# Mutations in a minibinder designed against Dnd system-associated protein 4

The target was Dnd system-associated protein 4 from Cyanobacteriota.

Target sequence: MSLNRIRISKEQADFVKSLLSEDGSTGPFQTYADIIAFAAALGVIQKHSVSVTNPAKEPAPISVEIFVSRGYDWLFKLLAIALTQDPKILSVHDPQAEEQRLRIFEEYANGGLEKLRERLKGSVDYTERISLIINQTRSKKQDTPDEFDLSRFL

Starting binder sequence: DEEKKFNKVAKKYLKKVLQADTPEEAFEIAEKGAKYVKKNFKDKKYRKTFVIIMLLAGIILELLDKIKKKIKNPKLKKLIKSIFKDNN

In silico complex, binder last:
Amino acid sequence: MSLNRIRISKEQADFVKSLLSEDGSTGPFQTYADIIAFAAALGVIQKHSVSVTNPAKEPAPISVEIFVSRGYDWLFKLLAIALTQDPKILSVHDPQAEEQRLRIFEEYANGGLEKLRERLKGSVDYTERISLIINQTRSKKQDTPDEFDLSRFL
Amino acid sequence: DEEKKFNKVAKKYLKKVLQADTPEEAFEIAEKGAKYVKKNFKDKKYRKTFVIIMLLAGIILELLDKIKKKIKNPKLKKLIKSIFKDNN
């Protein structure tokens, strides 16, 4: 168990691979880190987390440095504060705070993947379906008509 | 190369969207970015990726709104704002 790597459940491995882009024709994500970051945010907003009991070998656990290089270092902190509302979770010099931020990220990423997998079952165009799912979920709770619906640019 | 150029553009628009003052401004920035990507990057994968990144931005903005409503401590509010701001 590595506290500096993010693991994906074995049940989600094939689904995660299917979300990757190849030659611009299939999945909308460039890297596994992008998928996991998106799933973590989705899991948190939908309040759904899943502990990893049987981690996948492929994708292999992904180092925190990879997420940082993709520009997601802020996301670990944001998701942690959103859930705990405790400023101590933001400490950069406290190893236990860092461990908790990463555990939150991992568990909510796997929760978000579970939600996406169920909603995308049988889909051919993931980008349009993901857009629809997210916009339908958010529109129930918004007063404004403005949504982040950019599907017309696809 | 083109992928490196796209990543720079996507990062720029994501940062601008997350720092917008209103939801209307955030969407206008996202829409401008989507138009730019469609015009300047021919491979359809870039349009798909950009739309997904903007969906992430929308989720993050909703989380920020919920956090602001729950957190009363002014020092913590400043810390949260600093998570997104570059010192550049």
């Amino acid at each position: 168990m590595s506290l500096n790597r993010i693991r994906i459940s074995k049940e989600q491995a094939d689904f995660v691979k299917s979300l990757l882009s190849e030659d611009g024709s299939t999945g909308p994500f460039q890297t596994y880190a992008d998928i996991i970051a998106f799933a973590a945010a989705l899991g948190v907003i939908q309040k759904h987390s899943v502990s990893v009991t049987n981690p996948a070998k492929e994708p292999a656990p992904i180092s925190v440095e990879i997420f940082v290089s993709r520009g997601y270092d802020w996301l670990f902190k944001l998701l942690a504060i959103a859930l705990t509302q405790d400023p101590k979770i933001l400490s950069v010099h406290d190893p236990q705070a860092e461990e908790q931020r990463l555990r939150i990220f991992e568990e909510y990423a796997n929760g978000g993947l579970e939600k996406l997998r169920e909603r995308l079952k049988g889909s051919v165009d993931y980008t349009e379906r993901i857009s629809l799912i997210i916009n339908q979920t958010r529109s129930k709770k918004q007063d404004t008509p403005d949504e982040f619906d950019l599907s017309r640019f696809l | 190369d083109e992928e490196k150029k796209f990543n720079k553009v996507a990062k720029k628009y994501l940062k601008k969207v997350l720092q917008a003052d209103t939801p209307e401004e955030a969407f206008e920035i996202a829409e401008k970015g989507a138009k730019y990507v469609k015009k300047n990057f021919k491979d359809k994968k870039y349009r798909k990726t950009f739309v997904i990144i903007m969906l992430l931005a929308g989720i993050i903005l909703e989380l920020l709104d919920k956090i602001k409503k729950k957190i009363k401590n002014p020092k913590l509010k400043k810390l949260i704002k600093s998570i997104f701001k570059d010192n550049n």

All structures and binding effects described here were predicted by computation, not measured.

## The target's C-terminal segment and Arg70 region

The first mutant changed binder phenylalanine 27 to leucine and leucine 55 to glycine. It scored below the template (the best design so far, here the starting binder) and was set aside. In helix 2, Phe27 had lain against target Glu147, Phe148 and Leu150, whereas leucine reached only Phe148. In helix 3, glycine gave up the packing of Leu55 on target Phe38, Ile130, Ser131 and Ile134. Reduced nonpolar contact may have outweighed new contacts made by helix 1, but neither mutation could be blamed individually.

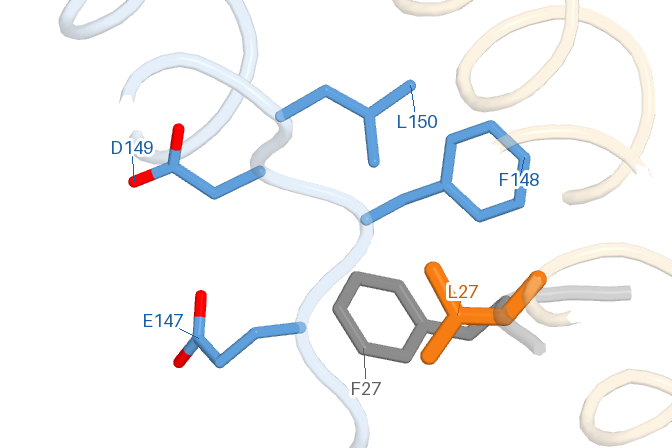
Phenylalanine 27 to leucine near target Glu147, Phe148 and Leu150, with the old side chain gray, the new one orange and target residues blue. Throughout, dashed lines are the polar contacts of just the one model drawn; only those that persist from model to model count as bonds in the text.

Mutating asparagine 7 to glutamine and leucine 14 to isoleucine, both in binder helix 1, was predicted to be deleterious. The longer Gln7 formed a hydrogen bond to target Arg70, which asparagine had only grazed. However, Ile14 lost the faint contact of leucine with target Trp74, and binder Ala34 and Leu55 each lost a packing partner. These losses may have offset the new bond, and the template was retained.

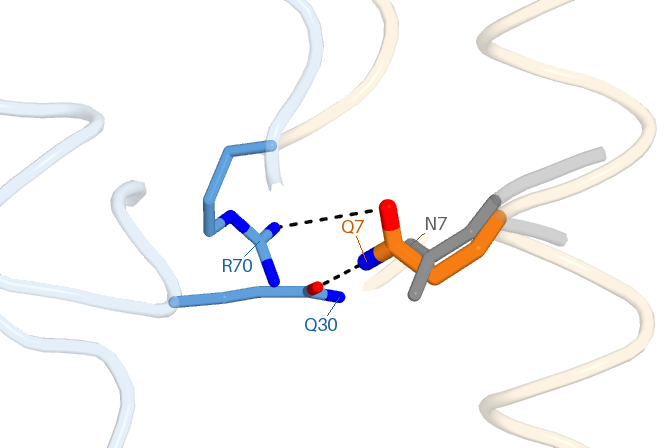
Asparagine 7 to glutamine beside target Gln30 and Arg70.

The single mutation of binder lysine 11 to glutamine scored above the template. Lys11, in helix 1, had made only marginal contact with target Ser69 and Arg70. Glutamine hydrogen-bonded to the Arg70 backbone and rested against Arg70 and Gly71, while binder Leu14 settled onto target Trp74. A neutral amide probably suited the neighborhood of an arginine better than another positive charge. This mutant became the template.

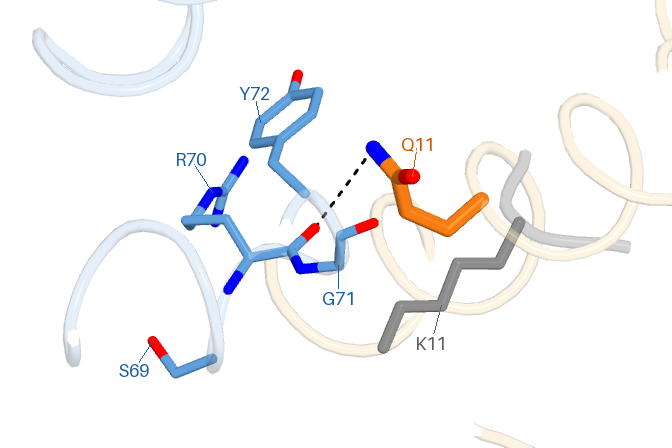
Lysine 11 to glutamine alongside target Ser69, Arg70, Gly71 and Tyr72.

## Binder helix 3 along target Ile45, Leu78 and Ala82

A mutant combining glutamate 62 to glutamine with leucine 64 to phenylalanine scored far below the template and was discarded. Binder Glu62 had packed against target Ile45 and formed a salt bridge with Arg138. Uncharged glutamine still touched Arg138 but kept neither interaction. Binder Leu64 had contacted target Leu78, whereas the bulkier phenylalanine found no consistent partner. Either loss could have contributed.

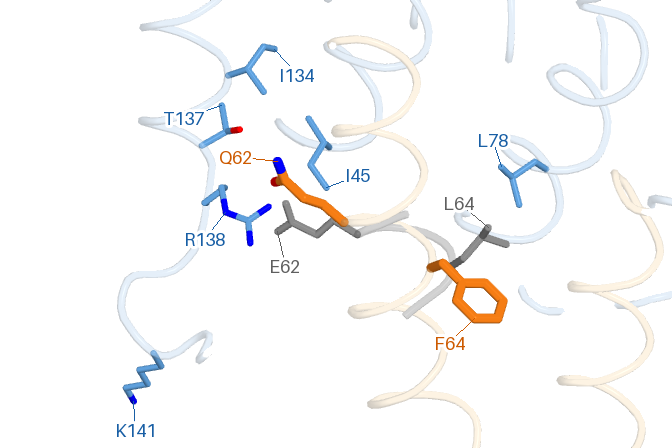
Glutamate 62 to glutamine and leucine 64 to phenylalanine, with target Ile45, Leu78 and Arg138.

Shortening binder isoleucine 67 to valine was predicted to be neutral, and isoleucine was kept. Both side chains met target Ala82, suggesting that the smaller branched residue was sufficient there.

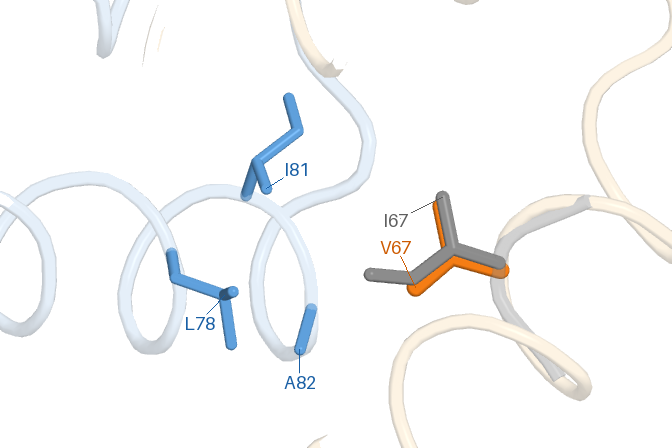
Isoleucine 67 to valine facing target Leu78, Ile81 and Ala82.

## Target Trp74 and the surface around Ile134 and Leu150

Changing binder leucine 14 to lysine together with tyrosine 46 to glycine was predicted to be strongly deleterious. The mutant could not be placed reliably on the target and was dropped. In the template, Leu14 lay against target Trp74, while Tyr46 of helix 3 only brushed Gln30. Lysine may have put a charge into a nonpolar contact, and flexible glycine may have destabilized the helix.

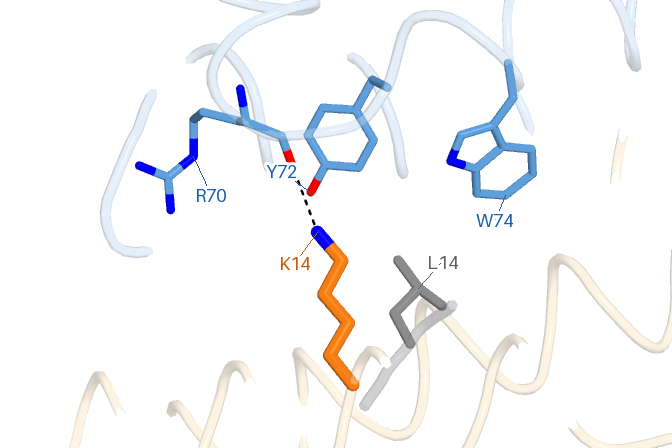
Leucine 14 to lysine near target Arg70, Tyr72 and Trp74.

With binder leucine 55 mutated to serine, the design scored level with the template, which was retained. Leucine had packed against target Ile130, Ser131 and Ile134; serine only skimmed Phe38, Ile130 and Ser131. This packing was apparently dispensable, so the earlier result with Gly55 may instead have reflected glycine's poor helix propensity or the accompanying Leu27.

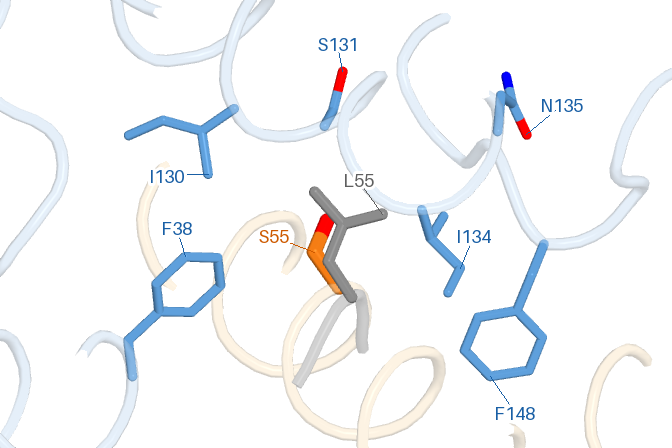
Leucine 55 to serine among target Phe38, Ile130, Ser131 and Ile134.

Pairing binder leucine 14 to lysine with valine 51 to proline gave a mutant that scored far below the template. No dependable binding mode was predicted, and neither mutation was adopted. Val51 had contacted target Leu150 and Leu154 from within helix 3, where proline would remove a backbone hydrogen bond and could introduce a kink. Lys14 again replaced the leucine facing target Trp74, so the two effects could not be separated.

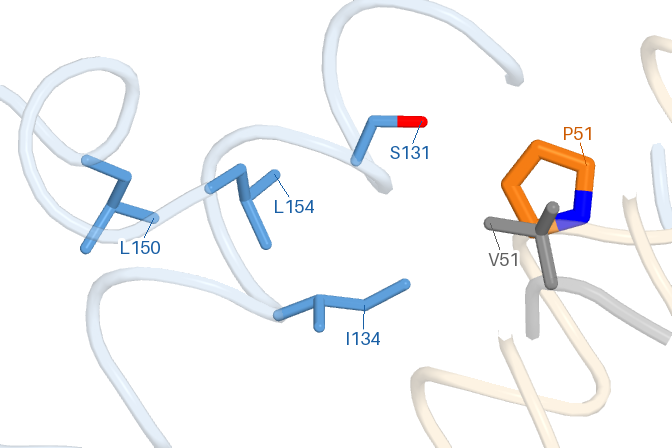
Valine 51 to proline near target Ser131, Ile134, Leu150 and Leu154.

## Target Gln30 and the segment from Glu147 to Phe153

Binder glutamate 3 to aspartate and phenylalanine 27 to tyrosine were together predicted to be beneficial. Position 3, in helix 1, remained in only glancing contact with target Gln30. Tyr27 lay against target Glu147 instead of Phe148 and Leu150, and its hydroxyl may have suited that more polar setting. Elsewhere, binder Phe6 reached target Gln30, and Gln11 gained packing and a hydrogen bond with target Tyr72. Neither mutation could be credited alone, and both entered the template.

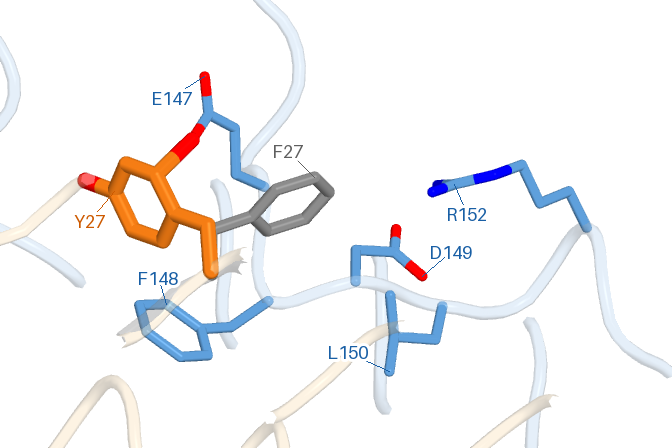
Phenylalanine 27 to tyrosine beside target Glu147, Phe148, Leu150 and Arg152.

Binder lysine 38 to isoleucine, in helix 2, scored about the same as the template and was not carried forward. Isoleucine packed against target Phe153, which lysine had scarcely reached. The gain may have been balanced by losses elsewhere, including the contact between binder Leu63 and target Ala82.

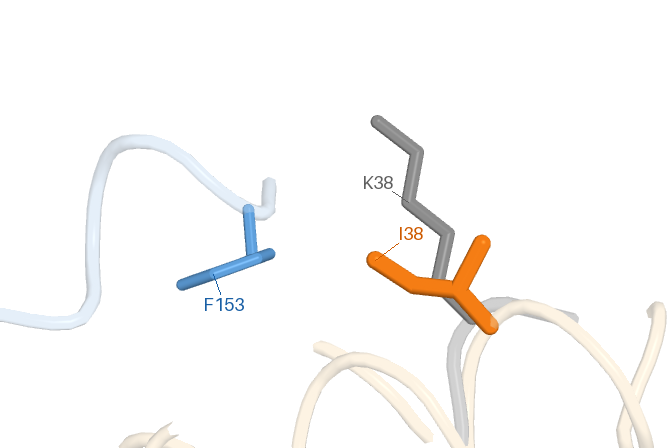
Lysine 38 to isoleucine next to target Phe153.

## The nonpolar surface around target Trp74 and Phe38

The mutant carrying binder leucine 14 to glutamate and isoleucine 60 to leucine scored far below the template and was set aside. Its position on the target was uncertain. Both original residues had contacted target Trp74, and Ile60 of helix 3 also met Leu78. A carboxylate beside the tryptophan ring was plausibly unfavorable, although the different branching of Leu60 may also have mattered.

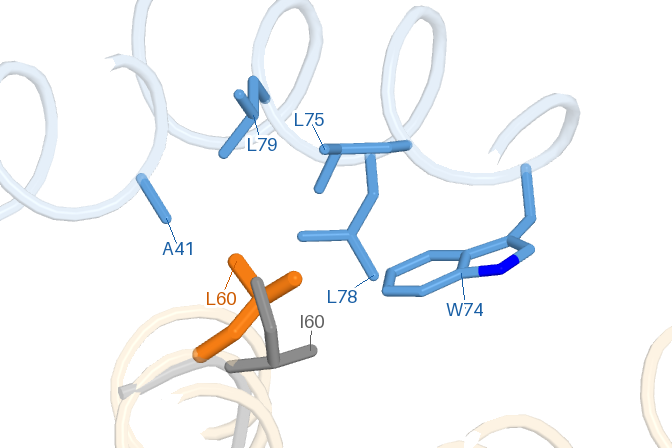
Isoleucine 60 to leucine, with the mutant superposed on the template's pose, near target Trp74, Leu75 and Leu78.

Mutating binder leucine 14 to methionine and isoleucine 52 to methionine was predicted to be neutral, leaving the template unchanged. Met14 preserved the contact with target Trp74. Met52, in helix 3, retained target Pro28, Phe29, Thr127 and Ile130 but lost Phe38. Binder Asn7 and Gln11 exchanged hydrogen bonds to target Arg70 for bonds to the Ser69 backbone. Flexible nonpolar side chains thus appeared acceptable at both mutated sites.

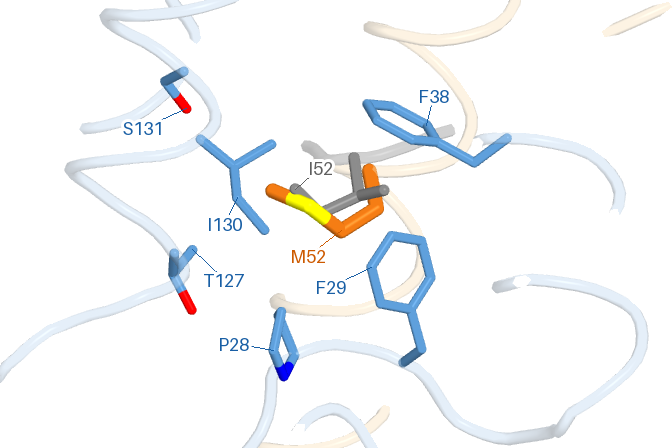
Isoleucine 52 to methionine among target Pro28, Phe29, Phe38, Thr127 and Ile130.

Binder glutamine 11 to leucine, combined with leucine 56 to isoleucine, was predicted to be strongly deleterious. The mutant had no well-defined placement and was discarded. Leucine could not reproduce the hydrogen bonds from Gln11 to target Tyr72 and the Arg70 backbone, a likely cost given the earlier benefit of glutamine. Isoleucine, branched closer to the backbone of helix 3, may also have fitted target Phe38 less well than Leu56 had.

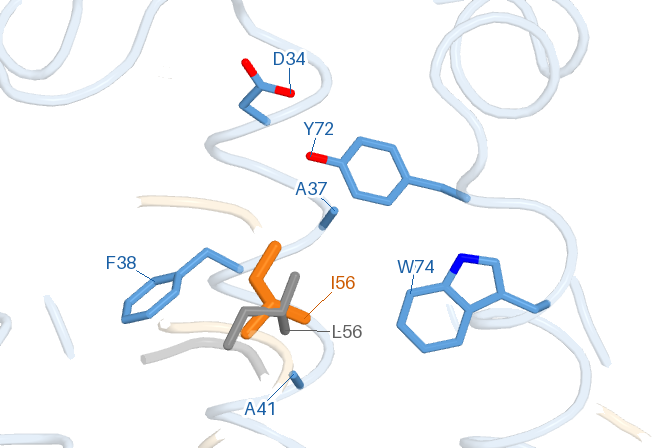
Leucine 56 to isoleucine near target Phe38, Ala41, Tyr72 and Trp74.

## The interface rim at target Gln85, Phe148 and Asp73

Mutation of binder lysine 70 to histidine, in helix 3, scored far below the template and was not kept. Both residues only grazed target Gln85, so local contacts did not explain the result. Farther along the helix, binder Lys48, Val51 and Leu55 lost contacts with target Leu154, Ser151 and Asp149, respectively.

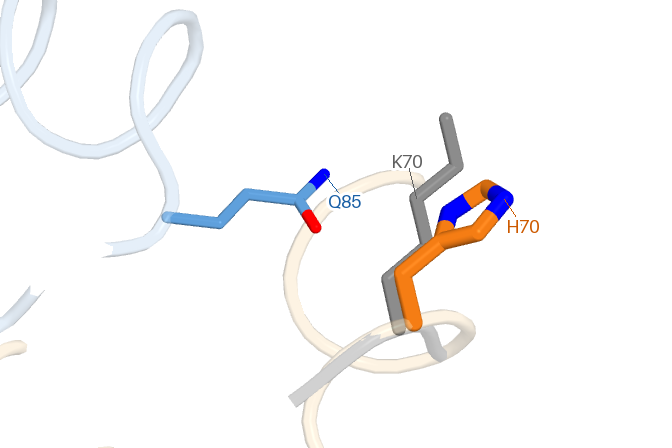
Lysine 70 to histidine beside target Gln85.

Changing binder alanine 26 to isoleucine and asparagine 87 to tyrosine was predicted to be strongly deleterious, and the template stood. Ala26 of helix 2 had packed against target Phe148, which the larger isoleucine hardly touched. In the binder's terminal loop, Asn87 had hydrogen-bonded to target Asp73, whereas tyrosine lay against Gly71 and Trp74. Binder Gln11 also lost its interactions with target Tyr72, suggesting that the new ring may have disturbed the neighboring polar contacts.

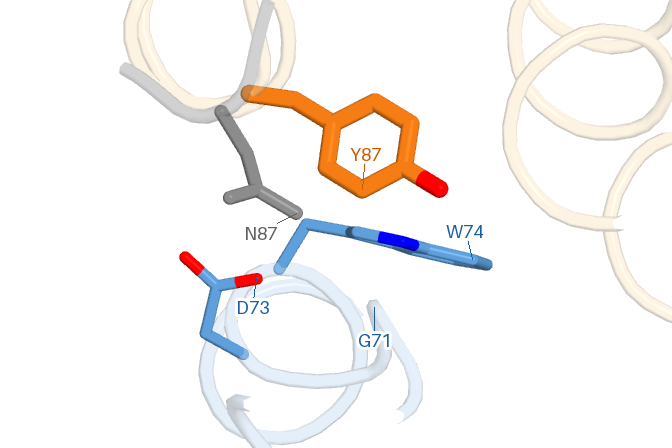
Asparagine 87 to tyrosine near target Gly71, Asp73 and Trp74.

## The overall interface

The best design carried three mutations: glutamate 3 to aspartate, lysine 11 to glutamine and phenylalanine 27 to tyrosine. It scored far above the starting binder, and its interface was predicted with confidence.

Final binder sequence: DEDKKFNKVAQKYLKKVLQADTPEEAYEIAEKGAKYVKKNFKDKKYRKTFVIIMLLAGIILELLDKIKKKIKNPKLKKLIKSIFKDNN

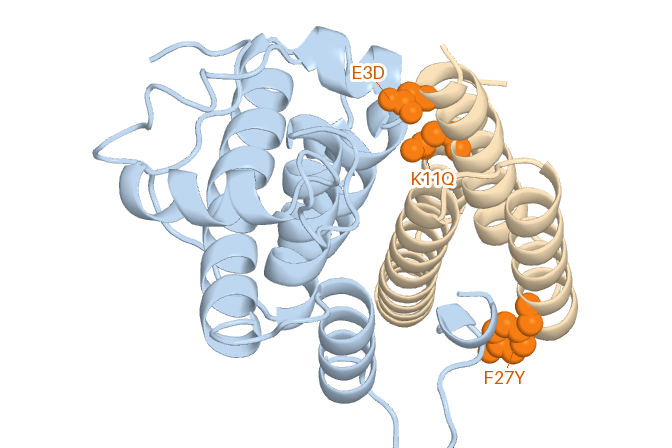
The final complex, with the target pale blue, the binder pale orange and side chains that differ from the start as orange spheres.

The predictions favored a nonpolar core bordered by specific polar contacts. Binder Ile52, Leu56 and Ile59 covered target Phe38; Leu14, Leu18, Ile60 and Phe84 surrounded target Trp74; and Leu64 met target Leu78. Binder Val51 contacted target Leu150 and Leu154, while small Ala26 and Ala30 accommodated target Phe148. Methionine at binder positions 14 and 52, serine at 55, valine at 67 and isoleucine at 38 were tolerated without predicted gain.

At the border, the clearest preference was for glutamine at binder position 11, hydrogen-bonding to target Arg70 and Tyr72. The favored design also placed Tyr27 against target Glu147, Glu62 opposite target Arg138 and Asn87 beside target Asp73, and it kept binder Lys70, for which histidine was predicted to be costly.

Although the evidence came from paired mutations, the predictions argued against a charge at binder position 14, glycine or proline within helix 3, extra bulk at positions 26, 64 and 87, and removal of the polar groups at positions 11 and 87 or the charge at 62.